# Side-chain swaps in a nanobody against a putative quinol monooxygenase

An arginine on a helix marks this site on the target, a putative quinol monooxygenase from Gammaproteobacteria. Around it, helical leucine, alanine and isoleucine side chains lie beside strands bearing both nonpolar and acidic residues.

Target sequence: MNKVTLKGYIIVSSSDLKAIKGELARHIQLTRTEPGCLVFEVIQDSANPCRFDVYEEFVDNIAFQAHQARVKSSYWGEITAPLYGDDS

Starting nanobody (VHH): QVQLVESGGSLVQPGGSLRLSCAASGRPLGSYAPGWFRQAPGKEREFVAAILWLEDPPNYADSAKGRFTLSRDNTKNTVYLQMNSLKPDDTAVYYCAASRDVNPPRRPEDYDYWGQGTQVTVSS

Here is the predicted structure of the unmutated complex.
């Protein structure tokens, strides 16, 4: 069993927060319905509402790569790429 | 799996106030839409309030607007229901629930996780 576990975060500008929250809610729902997604949790920071911590588990690397392909081709992927810093 | 445990239910007089708490465990409640429902004897479960994001206004049932305030604390993995100006009609078992839906739903069928309930009694 080659489970994939990832931790990350995004920080958005206060002016983008409302738009990002809408897209994030959609992204969460879509990710949780993907085959092989075991856990996808997003926690809005209580002290900084512009920060969202992300925790993910996928059953294997195949499931994770399918997830990344969907995100790369999605609007969510387009608007959040600069926020993650592009190192993964 | 999210596990939900309600507390704070009590006997109060009409016009009184009560604060209900719902502690989550197992997994963070963070990206789930927590809410409260209630069920009076012989009646169906009724939506009370739900919220997704911290700064967004909660969705309230008409019967709750202006009297009840829903809040959440992601640091404590807990959601609260402050109930003011209580009436005998508010007597019910109050249930904490959490939904995976992106918009806090109003139907009980759309909630994935439920607590055991806490009894609130408002006696005249």
């Amino acid at each position: 069993m080659n489970k994939v576990t990832l931790k990350g975060y995004i920080i958005v500008s206060s002016s983008d927060l409302k738009a990002i929250k809408g897209e994030l809610a959609r992204h969460i729902q879509l990710t949780r319905t993907e085959p092989g997604c075991l856990v996808f949790e997003v926690i809005q920071d209580s002290a900084n509402p512009c920060r969202f911590d992300v925790y993910e588990e996928f059953v294997d690397n195949i499931a994770f790569q399918a997830h990344q392909a969907r995100v790369k081709s999605s609007y969510w992927g387009e608007i959040t790429a600069p926020l993650y810093g592009d190192d993964s | 799996q999210v596990q939900l445990v309600e507390s704070g239910g009590s006997l109060v007089q009409p016009g009184g106030s009560l604060r209900l708490s719902c502690a989550a465990s197992g997994r963070p409640l963070g990206s789930y839409a927590p809410g409260w429902f209630r069920q009076a004897p012989g009646k169906e479960r009724e939506f009370v309030a739900a919220i997704l994001w911290l700064e967004d206004p909660p969705n309230y049932a008409d019967s709750a607007k202006g009297r009840f305030t829903l809040s959440r604390d992601n640091t404590k993995n807990t959601v609260y229901l402050q109930m003011n100006s209580l009436k005998p009609d508010d007597t019910a078992v109050y249930y904490c629930a959490a939904s995976r839906d992106v918009n806090p739903p109003r139907r009980p069928e759309d909630y994935d996780y439920w607590g055991q309930g806490t009894q609130v009694t408002v006696s005249s």

Every structure here is computed, and each outcome reflects a prediction about the interface rather than a measured affinity. Numbering runs sequentially along each chain, not by an antibody scheme. Each mutant is made from the running best and compared with it, beginning with the starting nanobody, which has no reliable placement on the target.

## Serine 31 to glutamine

The swap falls in the binder's CDR1 loop, where Ser31 cannot yet be assigned any contacts. The mutant is predicted to bind more weakly. It has no dependable pose either, so the structures offer no explanation, and serine stays.

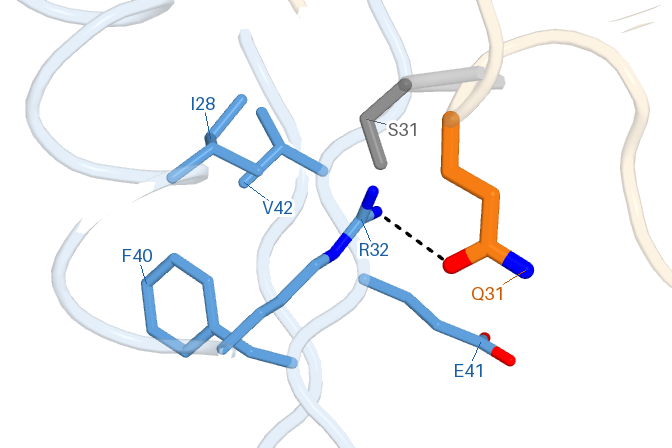
Serine 31 to glutamine, with the old side chain in gray, the new one in orange and target residues, including Arg32 and Glu41, in blue. These views use one predicted model apiece and draw its polar contacts as dashes; some don't hold up in repeat predictions, and the text doesn't count them.

## Glycine 30 to glutamate and arginine 100 to leucine

Binder Gly30 in CDR1 and Arg100 in CDR3, both without known partners, change together. Predicted binding is improved, and this mutant becomes the running best.

A defined pose emerges, with Glu30 resting against target Ile43 and the Leu100 backbone hydrogen bonding to target Arg32. Removing a positive charge near that arginine may relieve repulsion, and replacing glycine may steady CDR1, but neither swap can be credited separately.

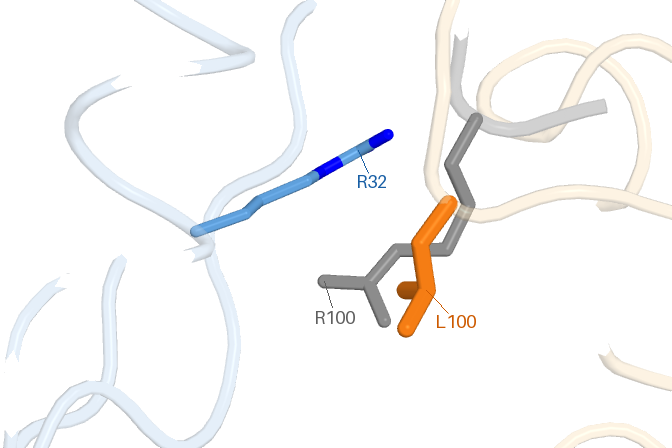
Arginine 100 to leucine, beside target Arg32.

## Proline 57 to serine

Pro57, in the binder's CDR2, makes no lasting contact with the target. Predicted binding is essentially unchanged. Serine finds no regular partner either, which suggests a position outside the interface. The running best keeps proline.

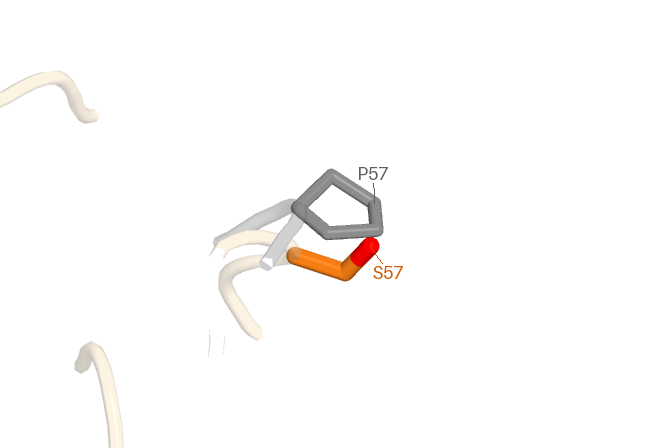
Proline 57 to serine, with no target residue near enough to draw.

## Valine 102 to leucine and asparagine 103 to alanine

In CDR3, Val102 sits against target Ala25 and Ile28 and hydrogen bonds through its backbone to target Gln29, while Asn103 has no consistent contact. Predicted affinity decreases, and both swaps are dropped.

Leu102 keeps the nonpolar contacts but loses the hydrogen bond, and Ala103 only grazes Gln29. Farther away, binder Arg27 leaves target Tyr55, and binder Trp53 loses its hydrogen bond to the target Val42 backbone. The longer leucine may nudge the whole nanobody aside, though the alanine could contribute.

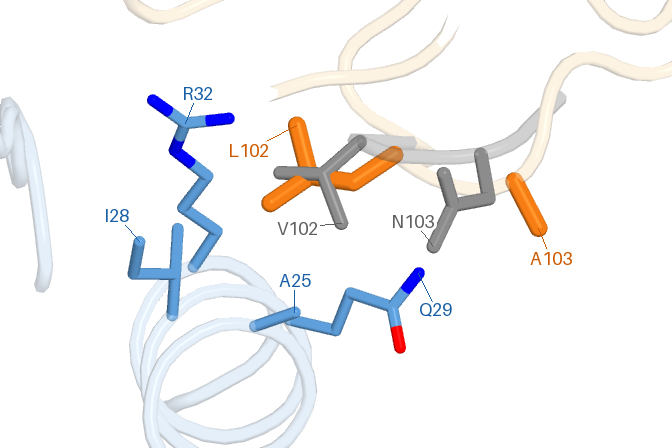
Valine 102 to leucine and asparagine 103 to alanine, with target Ala25, Ile28, Gln29 and Arg32.

## Leucine 100 to phenylalanine

Binder Leu100 meets target Arg32 through a backbone hydrogen bond. With phenylalanine here, the nanobody is predicted to bind far more weakly, so leucine remains. The mutant can no longer be placed with confidence. Phenylalanine offers the same backbone atoms, so its ring may be disturbing how the loop sits.

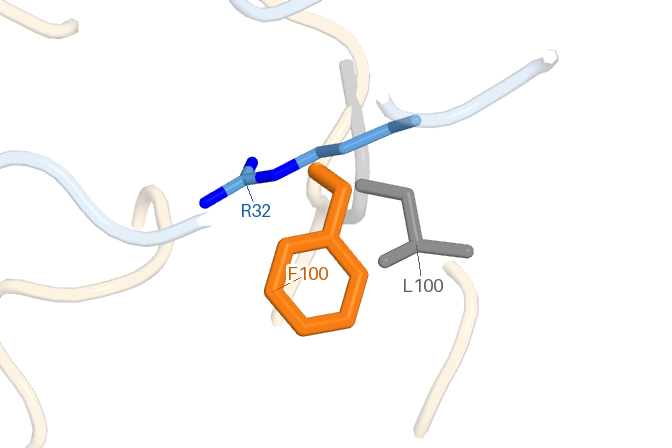
Leucine 100 to phenylalanine, overlaid on the earlier pose beside target Arg32.

## Tyrosine 32 to phenylalanine

The binder's Tyr32, in CDR1, lies against the target's Arg32 and Glu41 and hydrogen bonds to the latter. The swap removes only its hydroxyl. Predicted binding is sharply reduced, and tyrosine is retained. No trustworthy pose survives, suggesting that the bond from hydroxyl to carboxylate helps anchor the loop.

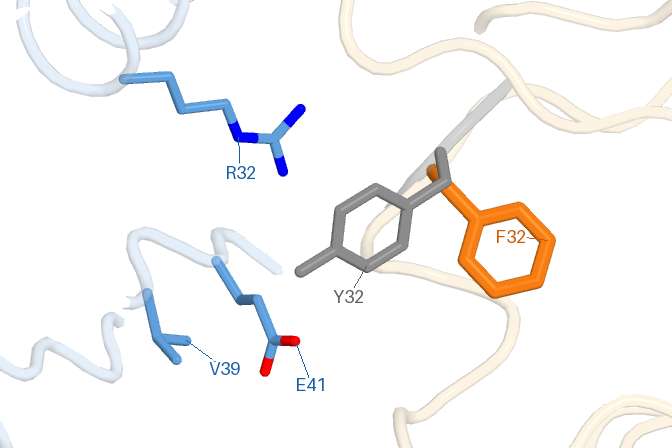
Tyrosine 32 to phenylalanine, set on the earlier pose with target Arg32, Val39 and Glu41.

## Valine 102 to alanine

This time binder Val102 changes alone, losing the two methyl groups of a side chain that meets target Ala25 and Ile28. A large decrease in predicted affinity follows, and valine stays. The mutant has no settled position on the target. Alanine is probably too short to cover this nonpolar patch of helix.

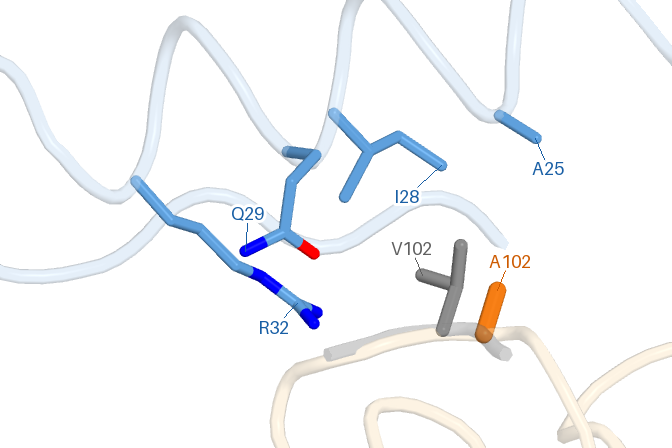
Valine 102 to alanine, superimposed on the earlier pose near target Ala25, Ile28 and Gln29.

## Leucine 54 to glutamine

Leu54 in CDR2 leans on target Lys21. The glutamine mutant is predicted to bind much more weakly and is set aside. Its placement is too uncertain to show new contacts. Lysine carries a hydrocarbon stem below its charged tip, and leucine plausibly suits that stem better than a polar amide does.

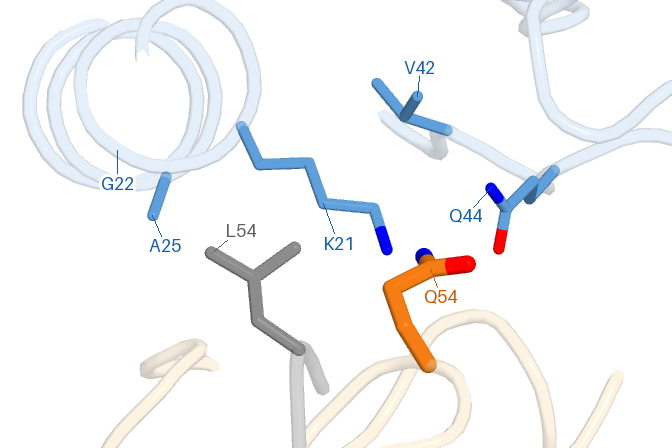
Leucine 54 to glutamine, laid onto the earlier pose near target Lys21, Ala25 and Gln44.

## Arginine 27 to lysine and tryptophan 53 to alanine

Arg27 in CDR1 touches target Val39, Glu41 and Tyr55, forming a salt bridge with the glutamate. Trp53 in CDR2 nestles among target Leu24, Ala25, Ile28 and Val42 and hydrogen bonds to the Val42 backbone. Predicted affinity decreases steeply, so neither swap is kept.

The pose becomes unreliable. Alanine gives up both the broad indole surface and its hydrogen bond donor, while lysine keeps the charge but lacks arginine's flat, forked tip. Either loss could be responsible.

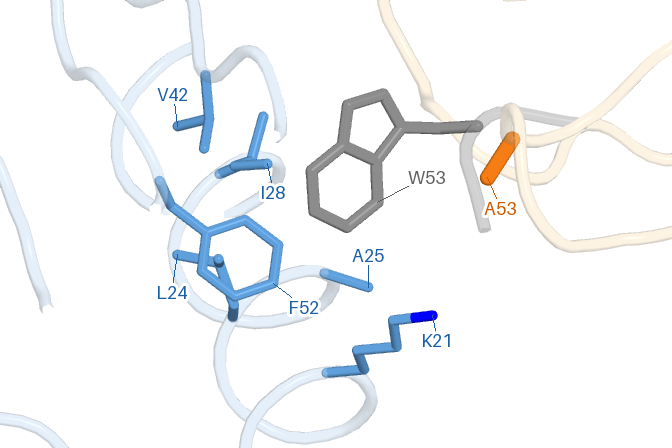
Tryptophan 53 to alanine, placed on the earlier pose among target Leu24, Ala25, Ile28 and Val42.

## Serine 31 to alanine

In the running best, binder Ser31 touches target Glu41 and hydrogen bonds to target Arg32 through both backbone and side chain. The mutant is predicted to bind more tightly and takes over as the running best.

Ala31 preserves the backbone bond and the Glu41 contact, giving up only the hydroxyl's bond. That bond may not repay the cost of stripping water from the hydroxyl. A preference for a small nonpolar residue would also fit the glutamine result, although that comparison lacks a reliable pose.

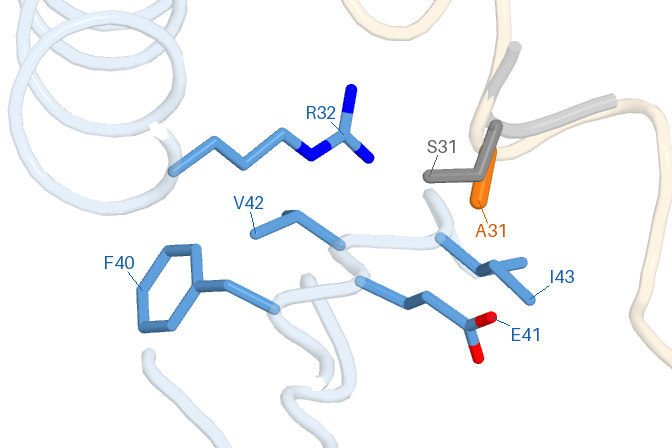
Serine 31 to alanine, with target Arg32, Phe40, Glu41, Val42 and Ile43.

## Proline 34 to threonine

Binder Pro34, at the end of CDR1, has no persistent target contact. Predicted affinity increases, and threonine is carried forward. Thr34 is no more engaged with the target, so contacts do not explain the gain. Releasing proline's backbone constraint might let the neighboring loop settle better.

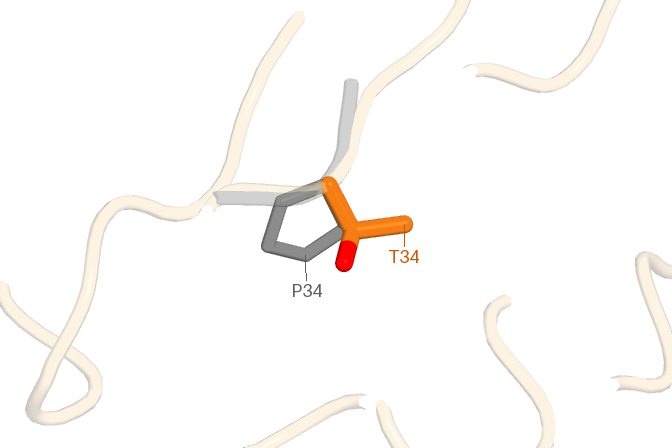
Proline 34 to threonine, with no target residue within drawing range.

## Tyrosine 32 to phenylalanine, alongside Ala31 and Thr34

In the updated loop, binder Tyr32 still rests on target Arg32 and Glu41, with its hydrogen bond to Glu41 intact. Again the mutant is predicted to bind far more weakly and is discarded. A pose remains this time, but Phe32 only brushes those two residues. The hydroxyl therefore seems to hold the ring in place as well as supplying a bond.

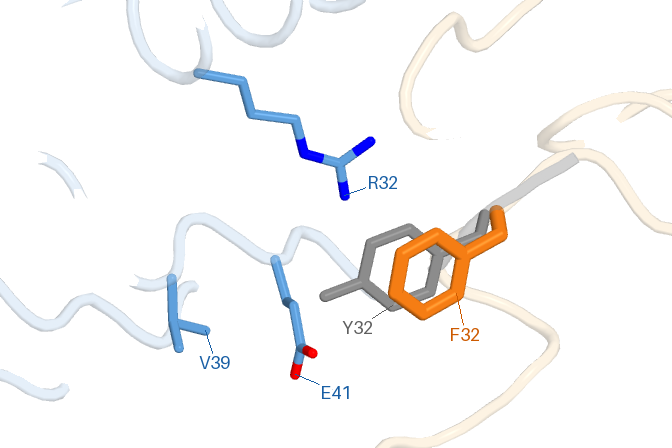
Tyrosine 32 to phenylalanine, next to target Arg32, Val39 and Glu41.

## Glutamate 30 to serine and aspartate 101 to glycine

Binder Glu30 lies along target Ile43, and Asp101 in CDR3 contacts target Gln29. Predicted binding is greatly reduced, leaving the running best as it is.

Ser30 just skims target Val42 and Ile43, and Gly101 holds no steady contact. Binder Leu54 gains a contact with target Gln44, evidently too little to compensate. Lost packing, a looser CDR3 or the removal of two negative charges could each matter, and this pair cannot separate them.

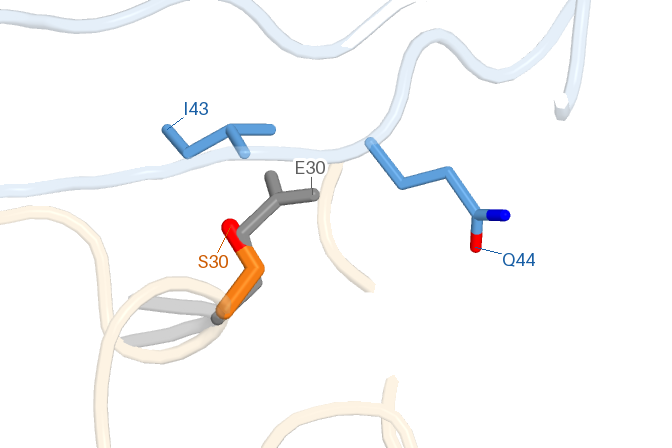
Glutamate 30 to serine, with target Ile43 and Gln44.

## Tyrosine 32 to threonine

This swap keeps a hydroxyl but removes the ring that binder Tyr32 sets against target Arg32 and Glu41. The result is much weaker predicted binding, and tyrosine stays. No convincing pose is found. Threonine's hydroxyl sits close to the backbone and probably cannot reach Glu41 as tyrosine's does.

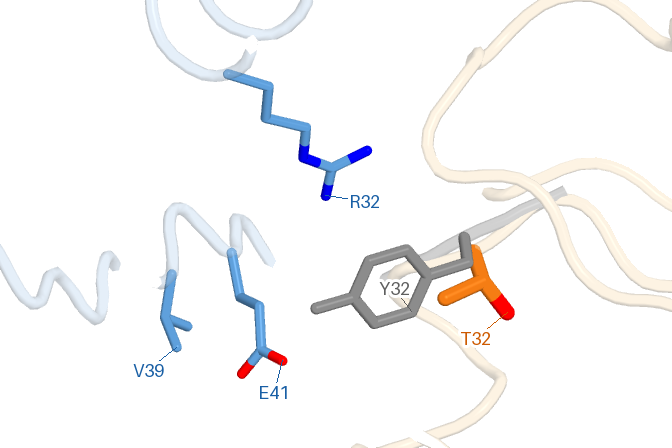
Tyrosine 32 to threonine, overlaid on the earlier pose with target Arg32, Val39 and Glu41.

## Proline 28 to tyrosine and tryptophan 53 to phenylalanine

Pro28 in CDR1 presses against target Glu41 and Ile43, while binder Trp53 reaches both the target helix and strand residue Val42. Predicted affinity decreases by a wide margin, and both original residues remain.

The mutant's orientation is unresolved. Phenylalanine is aromatic but smaller than tryptophan, with no ring NH to offer the Val42 backbone. Tyrosine could also crowd the strand or reshape CDR1, so the cause stays open.

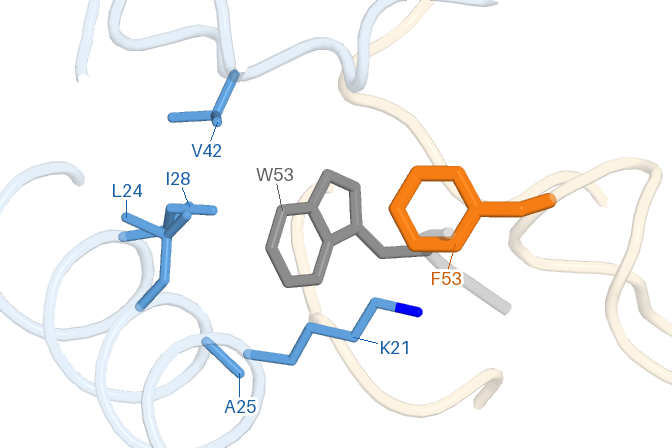
Tryptophan 53 to phenylalanine, set on the earlier pose among target Leu24, Ala25, Ile28 and Val42.

## Leucine 100 to tryptophan

Binder Leu100, still linked to target Arg32 by its backbone, takes the largest side chain. Predicted binding is reduced, and leucine is kept.

Trp100 retains that link, adds a hydrogen bond to the Arg32 backbone and lies against target Arg32 and Leu38. These added contacts do not account for the decline. Aromatic rings may strain the loop here, but size alone cannot be the reason, since the smaller phenylalanine brings a larger loss in an earlier background.

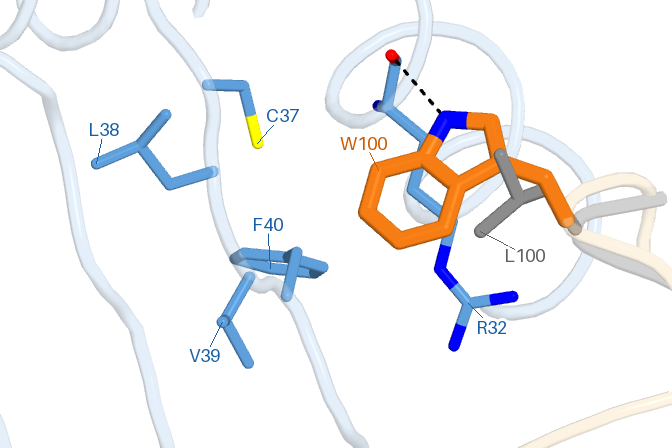
Leucine 100 to tryptophan, near target Arg32, Cys37, Leu38, Val39 and Phe40.

## Tyrosine 32 to glycine and serine 99 to alanine

Binder Tyr32 engages target Arg32 and Glu41, whereas Ser99 in CDR3 makes only glancing contact with Arg32. This mutant is predicted to bind far more weakly and is not adopted. It lacks a credible pose. Losing the tyrosine side chain is a likely cause, given the other swaps there, but the effect of Ala99 is not isolated.

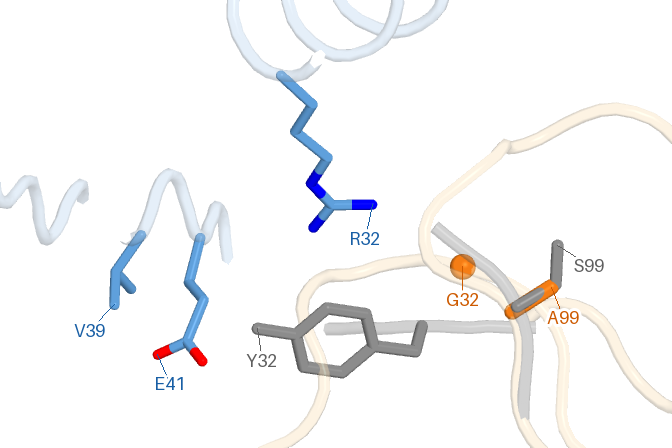
Tyrosine 32 to glycine and serine 99 to alanine, laid onto the earlier pose with target Arg32, Val39 and Glu41.

## The resulting nanobody

The overall best carries glycine 30 to glutamate, serine 31 to alanine, proline 34 to threonine and arginine 100 to leucine. It is predicted to bind far more tightly than the start, with moderate confidence in the modelled interface.

Final sequence: QVQLVESGGSLVQPGGSLRLSCAASGRPLEAYATGWFRQAPGKEREFVAAILWLEDPPNYADSAKGRFTLSRDNTKNTVYLQMNSLKPDDTAVYYCAASLDVNPPRRPEDYDYWGQGTQVTVSS

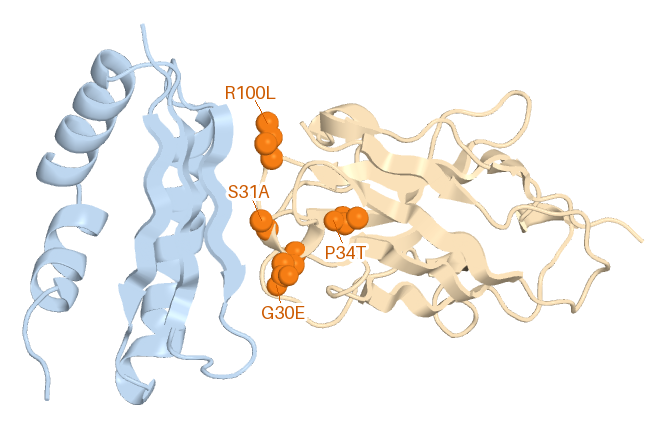
The whole final complex, with the target in pale blue, the binder in pale orange and side chains that differ from the start as orange spheres.

## What this target wants from a binder

The predictions favor a binder built around target Arg32 and Glu41. Binder position 32 calls for tyrosine, whose ring meets both residues and whose hydroxyl bonds to the glutamate. Binder Arg27 adds a salt bridge to Glu41, while the backbones of Ala31 and Leu100 hydrogen bond to Arg32. Those last two positions fare best with a small nonpolar side chain and an aliphatic one, respectively.

Along the target helix, the models favor closely fitted hydrophobic binder residues: Val102 on Ala25 and Ile28, Leu54 on Lys21, and Trp53 spanning helix and strand. Binder Pro28 and Glu30 cover target Ile43, and binder Asp101 meets target Gln29. Evidence for binder positions 27, 28, 30, 53 and 101 comes only from paired swaps, so their individual needs are less certain. Away from the contacts, threonine is preferred over proline at binder position 34.

The predictions argue against replacing binder Tyr32, shrinking Val102, making Leu54 polar or putting an aromatic ring at position 100. They also caution against judging a swap by its contacts alone, since Trp100 gains a hydrogen bond while predicted affinity decreases, and Ala31 loses one while predicted affinity increases.